Student: The target is a bacterial staphylolytic amidase.

Target sequence: MGSNIQGENILNIKKIATYTVLSTLVLTGFTNIDTGVKNFTQHEAKAAAIDKYPRPIKTAQPNYHWKNNCTWYVHNKRNQTKRYLPSSFTHAKNWLSEAKKAGFKTGKTPLAGAILQTSKGGGGLGHVAFVEKVNANGSIKISEYNYNVSLGYGTRTLTKAQAATYNYIY

Starting binder: MTEEEAVELFRKLKKNFSSEEFKKIVEKFKRNLGKEYLKSKDPEEVEELQRILSRALKKVINE

This is the structural model for those sequences.
């Protein structure tokens, strides 16, 4: 007679969660192709300002974020630049607090390689992006998914004033 | 499942659970489906489901 789910539509959402296929795969997110082959082959690595900040996670972690969401993209970008993130990070709005608890340094100053983070937007789930470059005038170029292009790649250039309104995770 | 079906499921969850409970349920779905994507020998099916659910969630959250 009784349902474990108690008769509502909860059973349907649990069925969605169980669309799982039994398989084990190795995470393959170590390419840095998006940074360009030219940068990779130059061999002239510059010390990035972000290098002074700790890297609490020492190895690449599985990316459990939904494909093409902003969190999925940034997790992969951090794997590519070897500033790894825990697999336990949740919605983008929570990343600032979760990063602090995990031992990352955070601040209001953008740096190349940092995560731009906000709890605003994303339909209440927040947004994250990757800081590609900080220009001499303080403007920044960021790359992201699922901002202006639904589930798609995009870039933006933010003024210094705009960049100052966000949080950054190093 | 279709995007419309996913929207209806998320609307029912949002209506029948507190905001905190709804966020936790969505979080569990995200993690479980992400694990299945990484395990899948046919990731295209899981990717399409992820895209459908992502669009549906975005629509419901913005309501």
């Amino acid at each position: 007679m009784g349902s474990n789910i108690q008769g509502e539509n909860i059973l349907n959402i649990k069925k969605i969660a169980t669309y799982t296929v039994l398989s084990t795969l190795v995470l393959t997110g170590f390419t840095n192709i998006d940074t360009g082959v030219k940068n990779f082959t130059q061999h002239e690595a510059k010390a990035a300002a972000i290098d002074k900040y700790p890297r609490p996670i020492k190895t690449a972690q599985p990316n459990y974020h939904w494909k093409n969401n902003c969190t999925w993209y940034v997790h992969n970008k951090r794997n590519q630049t070897k500033r790894y993130l825990p697999s336990s990070f949740t919605h983008a709005k929570n990343w600032l607090s979760e990063a602090k608890k995990a031992g990352f340094k955070t601040g209001k100053t953008p740096l190349a390689g940092a995560i731009l983070q906000t709890s605003k937007g994303g339909g209440g789930l927040g947004h994250v992006a990757f800081v590609e470059k900080v220009n001499a005038n303080g403007s920044i170029k960021i790359s992201e998914y699922n901002y202006n292009v639904s589930l798609g790649y995009g870039t933006r250039t933010l003024t210094k004033a705009q960049a100052a309104t966000y949080n950054y995770i190093y | 499942m279709t995007e419309e079906e996913a929207v209806e499921l998320f609307r029912k969850l949002k209506k029948n659970f507190s905001s905190e409970e709804f966020k936790k349920i969505v979080e569990k779905f995200k993690r479980n489906l992400g694990k299945e994507y990484l395990k899948s020998k046919d990731p295209e099916e899981v990717e399409e489901l992820q895209r459908i659910l992502s669009r549906a969630l975005k629509k419901v959250i913005n309501e």

Every structure and effect here is a computer prediction, with nothing measured in a lab.

What does K41Q+E47L do to the binder?

Tutor: It is predicted to be harmful, so the start remains the working design. The pair removes charges from a loop and helix 3. Neither version can be placed reliably on the target, so contacts offer no explanation.

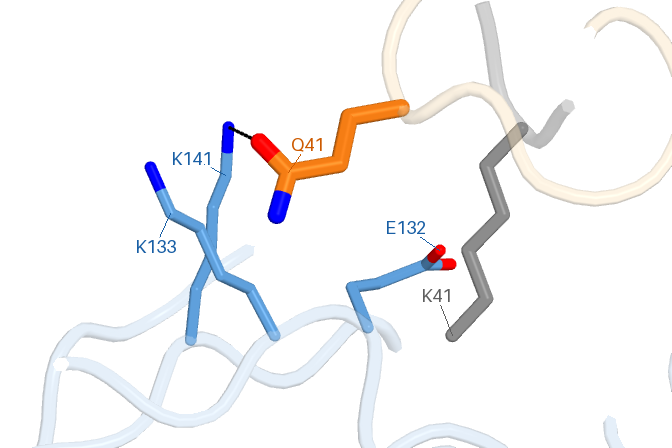
K41Q with target Glu132, Lys133 and Lys141, showing the old side chain in gray, the new in orange and the target's residues in blue. Only one of the repeated predictions is pictured each time, with dashes for its possible hydrogen bonds; the description keeps to bonds found in a majority of the models.

Student: And R31N+E36N, in helix 2?

Tutor: That step is a predicted loss and is dropped. Two charged side chains become shorter, neutral amides, but the binder's placement is still too uncertain to say why this hurts.

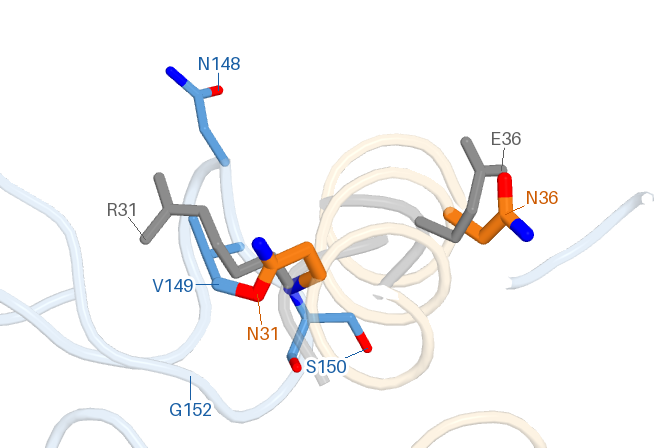
R31N+E36N with target Asn148, Val149, Ser150 and Gly152.

Student: What about K23E, in the same helix?

Tutor: It is computed to be favorable and enters the working design. The binder now has a credible pose. Its Glu23 forms a salt bridge with target Lys93, rests against target Leu125 and hydrogen-bonds through its own backbone to target His91. The old lysine probably repelled Lys93, whereas glutamate supplies the opposite charge.

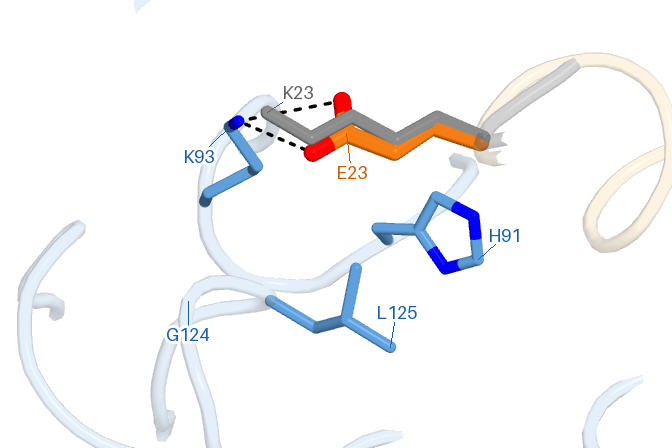
K23E with target His91, Lys93, Gly124 and Leu125.

Student: How does L38H fare, further along helix 2?

Tutor: The variant is less likely to bind, by the model, so leucine stays. Binder Leu38 lies against target Pro62 and Tyr64. Histidine keeps Tyr64 and hydrogen-bonds to the backbone of target Asn63, but leaves Pro62. The binder shifts, and its Glu27 loses a hydrogen bond to the backbone of target His91. A new polar contact apparently does not make up for a good hydrophobic fit.

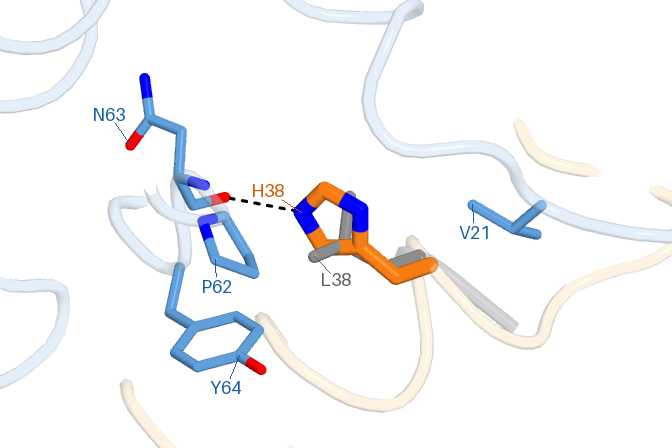
L38H with target Val21, Pro62, Asn63 and Tyr64.

Student: What comes of E27F, also in helix 2?

Tutor: A predicted gain, which is kept. Like the glutamate, binder Phe27 touches target Thr90 and His91, though it gives up the hydrogen bond. The pose adjusts, and binder Lys30 gains a hydrogen bond to target Asn69. Either that bond or the ring's broad packing surface could account for the benefit.

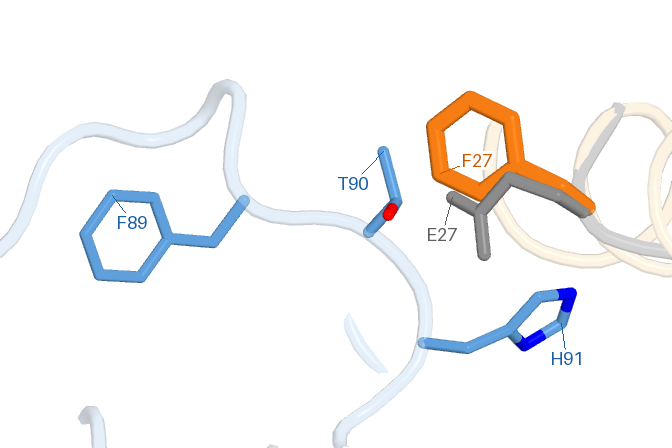
E27F with target Phe89, Thr90 and His91.

Student: And K12H+E23D+L33Y+N62L, spread over all three helices?

Tutor: Together they are computed to be unfavorable, and none is kept. The shorter Asp23 holds the salt bridge but loses target Leu125, and Tyr33 lacks leucine's contact with target Trp66. Binder Phe27 and Leu38 also slip off target His91 and Pro62, respectively. Binder Leu62 and Leu57 gain packing against target Gly123 and Leu125, while position 12 stays off the interface. The losses seem to outweigh the gains, but no single mutation can be blamed.

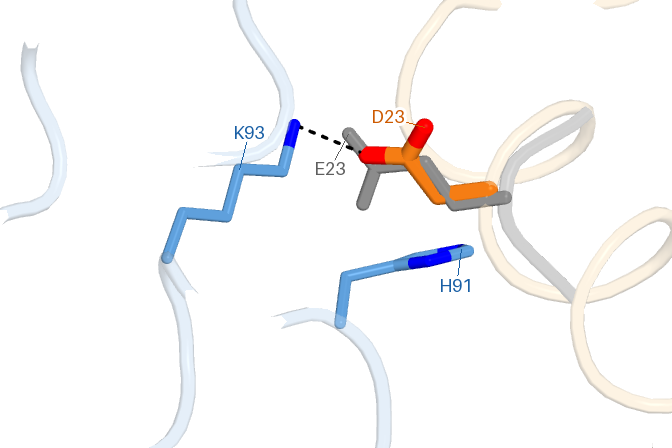
E23D with target His91 and Lys93.

Student: What does S40R do?

Tutor: It is predicted to be harmless but no help, and the working design stands. Neither side chain at this loop position holds a contact with the target. Binder Leu57 picks up target Leu125, to no evident benefit.

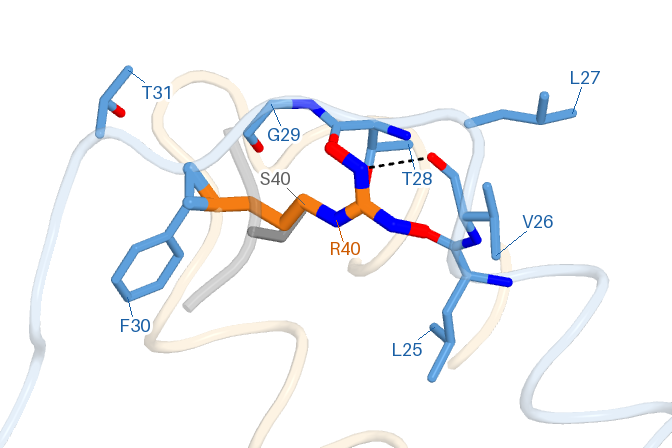
S40R with the target stretch from Leu25 to Thr31.

Student: How about K12L+I61L?

Tutor: By the model, this variant is more likely to bind, and both mutations carry forward. Binder Leu12, in helix 1, is no more engaged with the target than lysine. In helix 3, Leu61 covers target Gly123 and Leu125 just as isoleucine does, while binder Phe29 loses target Trp66 as the pose moves. The contacts do not explain the gain, though leucine's preference for helices might contribute.

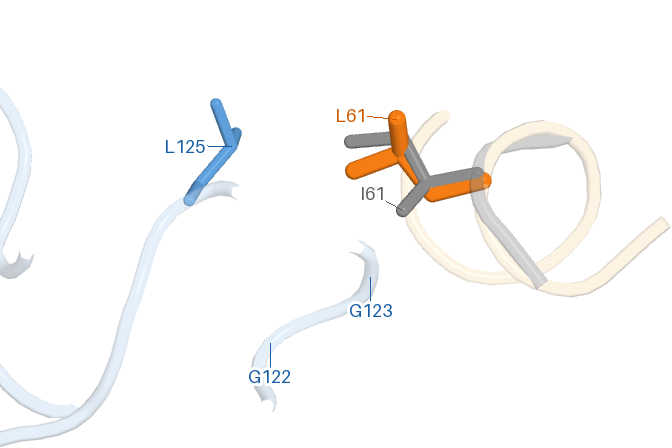
I61L with target Gly122, Gly123 and Leu125.

Student: What happens with E23Y+G34Y, both in helix 2?

Tutor: The predicted loss is large, and the pair is discarded. The binder no longer has a dependable placement. Tyrosine cannot replace Glu23's salt bridge to target Lys93, and binder Gly34 grazes target Tyr64 and Trp66, where a bulky ring may not fit. Either or both could be responsible.

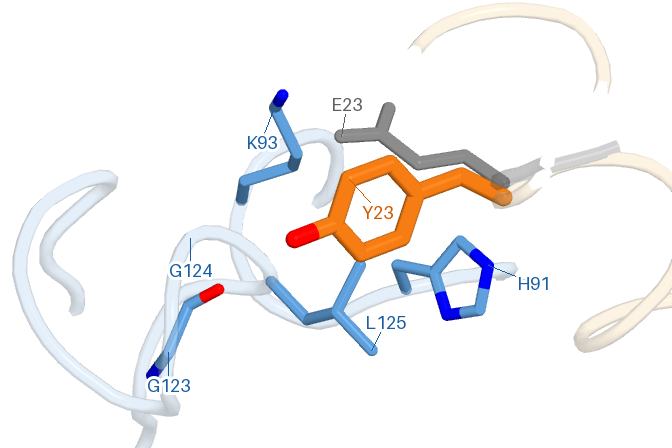
E23Y laid onto the earlier pose, with target His91, Lys93, Gly123, Gly124 and Leu125.

Student: And L38E?

Tutor: It is predicted to be harmful, so Leu38 remains. Glutamate still meets target Tyr64 but not Pro62, and binder Lys30 comes away from target His91. As with histidine, a polar side chain seems a poor partner for the proline and tyrosine rings.

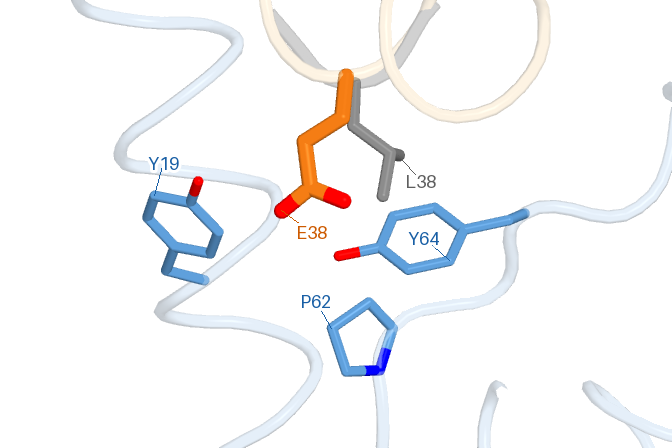
L38E with target Tyr19, Pro62 and Tyr64.

Student: What is the effect of K35A+K41R?

Tutor: The step is computed to be neutral and is not adopted. In helix 2, Ala35 touches target Tyr64 as lysine does, suggesting that this contact needs neither length nor charge. Binder loop position 41 has no lasting partner either way.

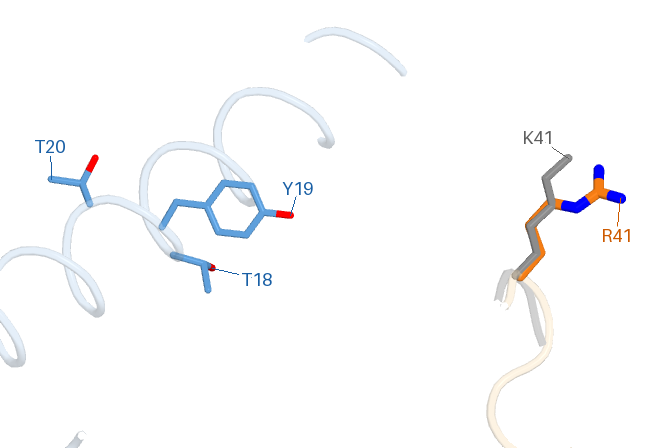
K41R with target Thr18, Tyr19 and Thr20.

Student: And K58M, in helix 3?

Tutor: There is no predicted gain or loss, so the working design is unchanged. Binder Lys58 only brushes target Asn146 and Tyr147. Methionine settles against target Gly122 instead, which by itself seems to add little.

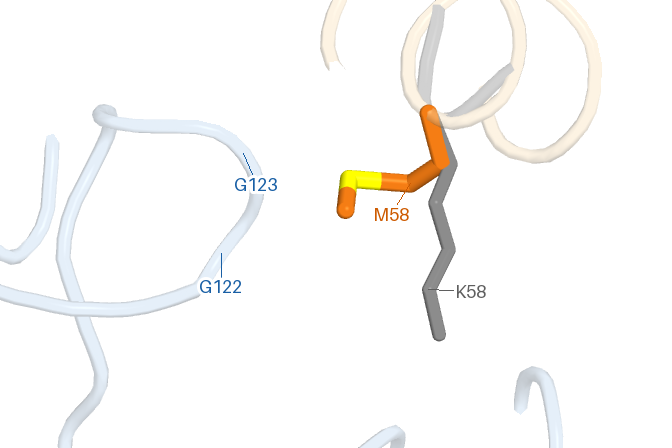
K58M with target Gly122 and Gly123.

Student: How does D42N+E48L turn out?

Tutor: It is predicted to be helpful, and both mutations stay. Neither loop position 42 nor position 48 in helix 3 steadily contacts the target, before or after. The binder sheds two negative charges and shifts its pose, but the cause of the gain is unclear.

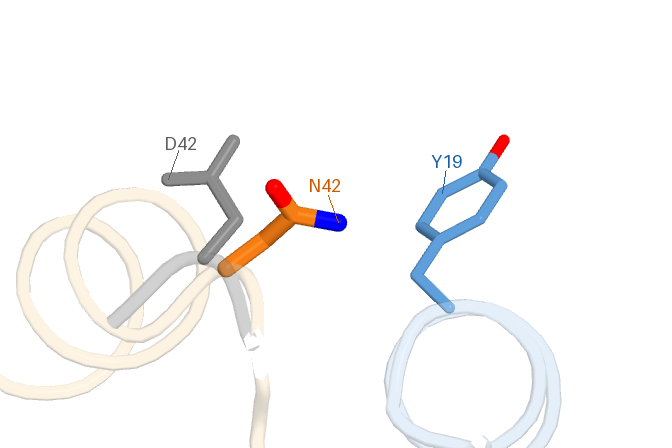
D42N with target Tyr19.

Student: What about N32A+L53F+R55K+K58M?

Tutor: This set is computed to be favorable and joins the working design. In helix 3, Phe53 takes over leucine's contact with target Trp66, Lys55 leans on target Leu151, which arginine only skims, and Met58 again finds target Gly122. Position 32, in helix 2, stays outside the interface, and binder Lys30 loses its packing against target His91. Closer packing along helix 3 is a plausible reason, but K58M is neutral in its own step and the others are not tested separately.

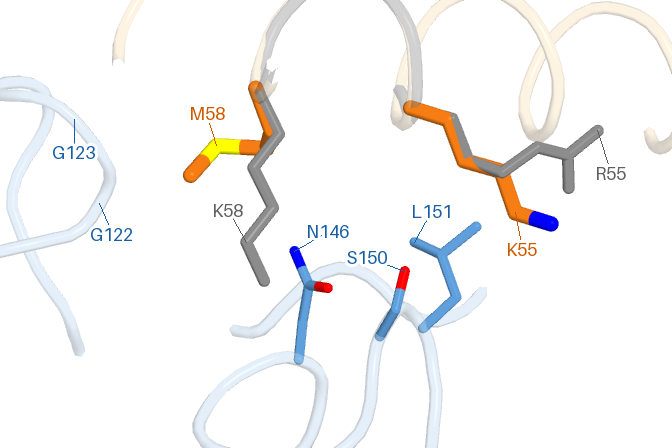
R55K+K58M with target Gly122, Gly123, Asn146, Ser150 and Leu151.

Student: And F17Y+F27H?

Tutor: The variant is about as likely to bind, by the model, and is set aside. Binder His27 keeps phenylalanine's contacts with target Thr90 and His91, so another ring may serve there. Loop position 17 stays clear of the target. Binder Arg31 loses its hydrogen bond to the backbone of target Phe89, with no clear net cost.

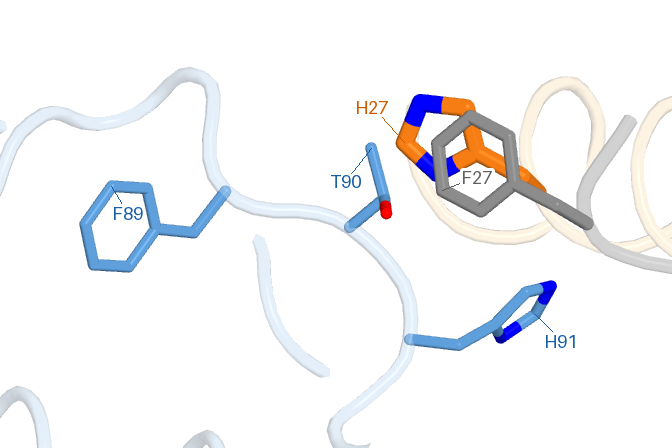
F27H with target Phe89, Thr90 and His91.

Student: What does K41A do?

Tutor: It is computed to make no real difference and is not kept. Neither lysine nor alanine at this loop position engages the target, which probably explains the tolerance.

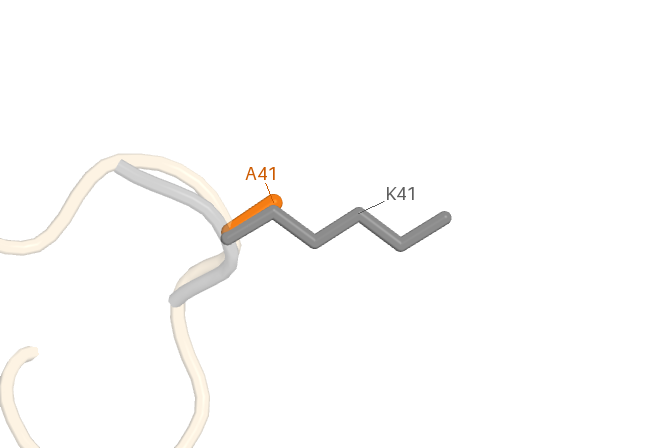
K41A, with no target residue close enough to be drawn.

Student: Which design ranks highest overall?

Tutor: The one carrying K12L+K23E+E27F+N32A+D42N+E48L+L53F+R55K+K58M+I61L. It has a confidently modelled interface and shows a large predicted gain over the start.

Final binder: MTEEEAVELFRLLKKNFSSEEFEKIVFKFKRALGKEYLKSKNPEEVELLQRIFSKALMKVLNE

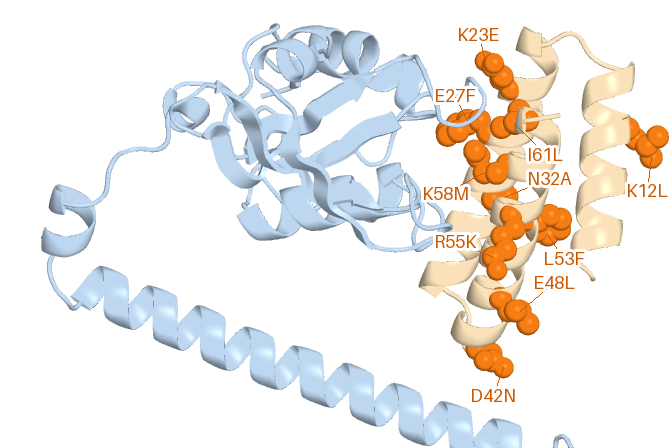
The final complex, with the target pale blue, the binder pale orange and side chains that differ from the start as orange spheres.

Student: So what does this target want from a binder?

Tutor: The predictions favor an interface built on helices 2 and 3, combining matched charges with hydrophobic packing. The best evidence, from single mutations, supports glutamate at binder position 23 opposite target Lys93, phenylalanine at 27 against target Thr90 and His91, and leucine at 38 against target Pro62 and Tyr64.

Other preferences rest mainly on the final model. Binder Phe29, Leu33 and Phe53 give target Trp66 nonpolar company, while binder Met58 and Leu61 cover the target loop bearing Gly122, Gly123 and Leu125. Among the polar contacts, binder Glu47 pairs with target Lys67, binder Lys30 and Ser54 hydrogen-bond to target Asn69, and binder Arg31 bonds to the backbone of target Ser87 and Phe89.

The predictions argue against lysine at binder position 23 and polar replacements at 38. Less certainly, because they come in combinations, they disfavor aspartate or tyrosine at 23, tyrosine at 33 or 34, and removing Arg31 or Glu47. The binder's loop positions 40 and 41 appear to offer little to gain.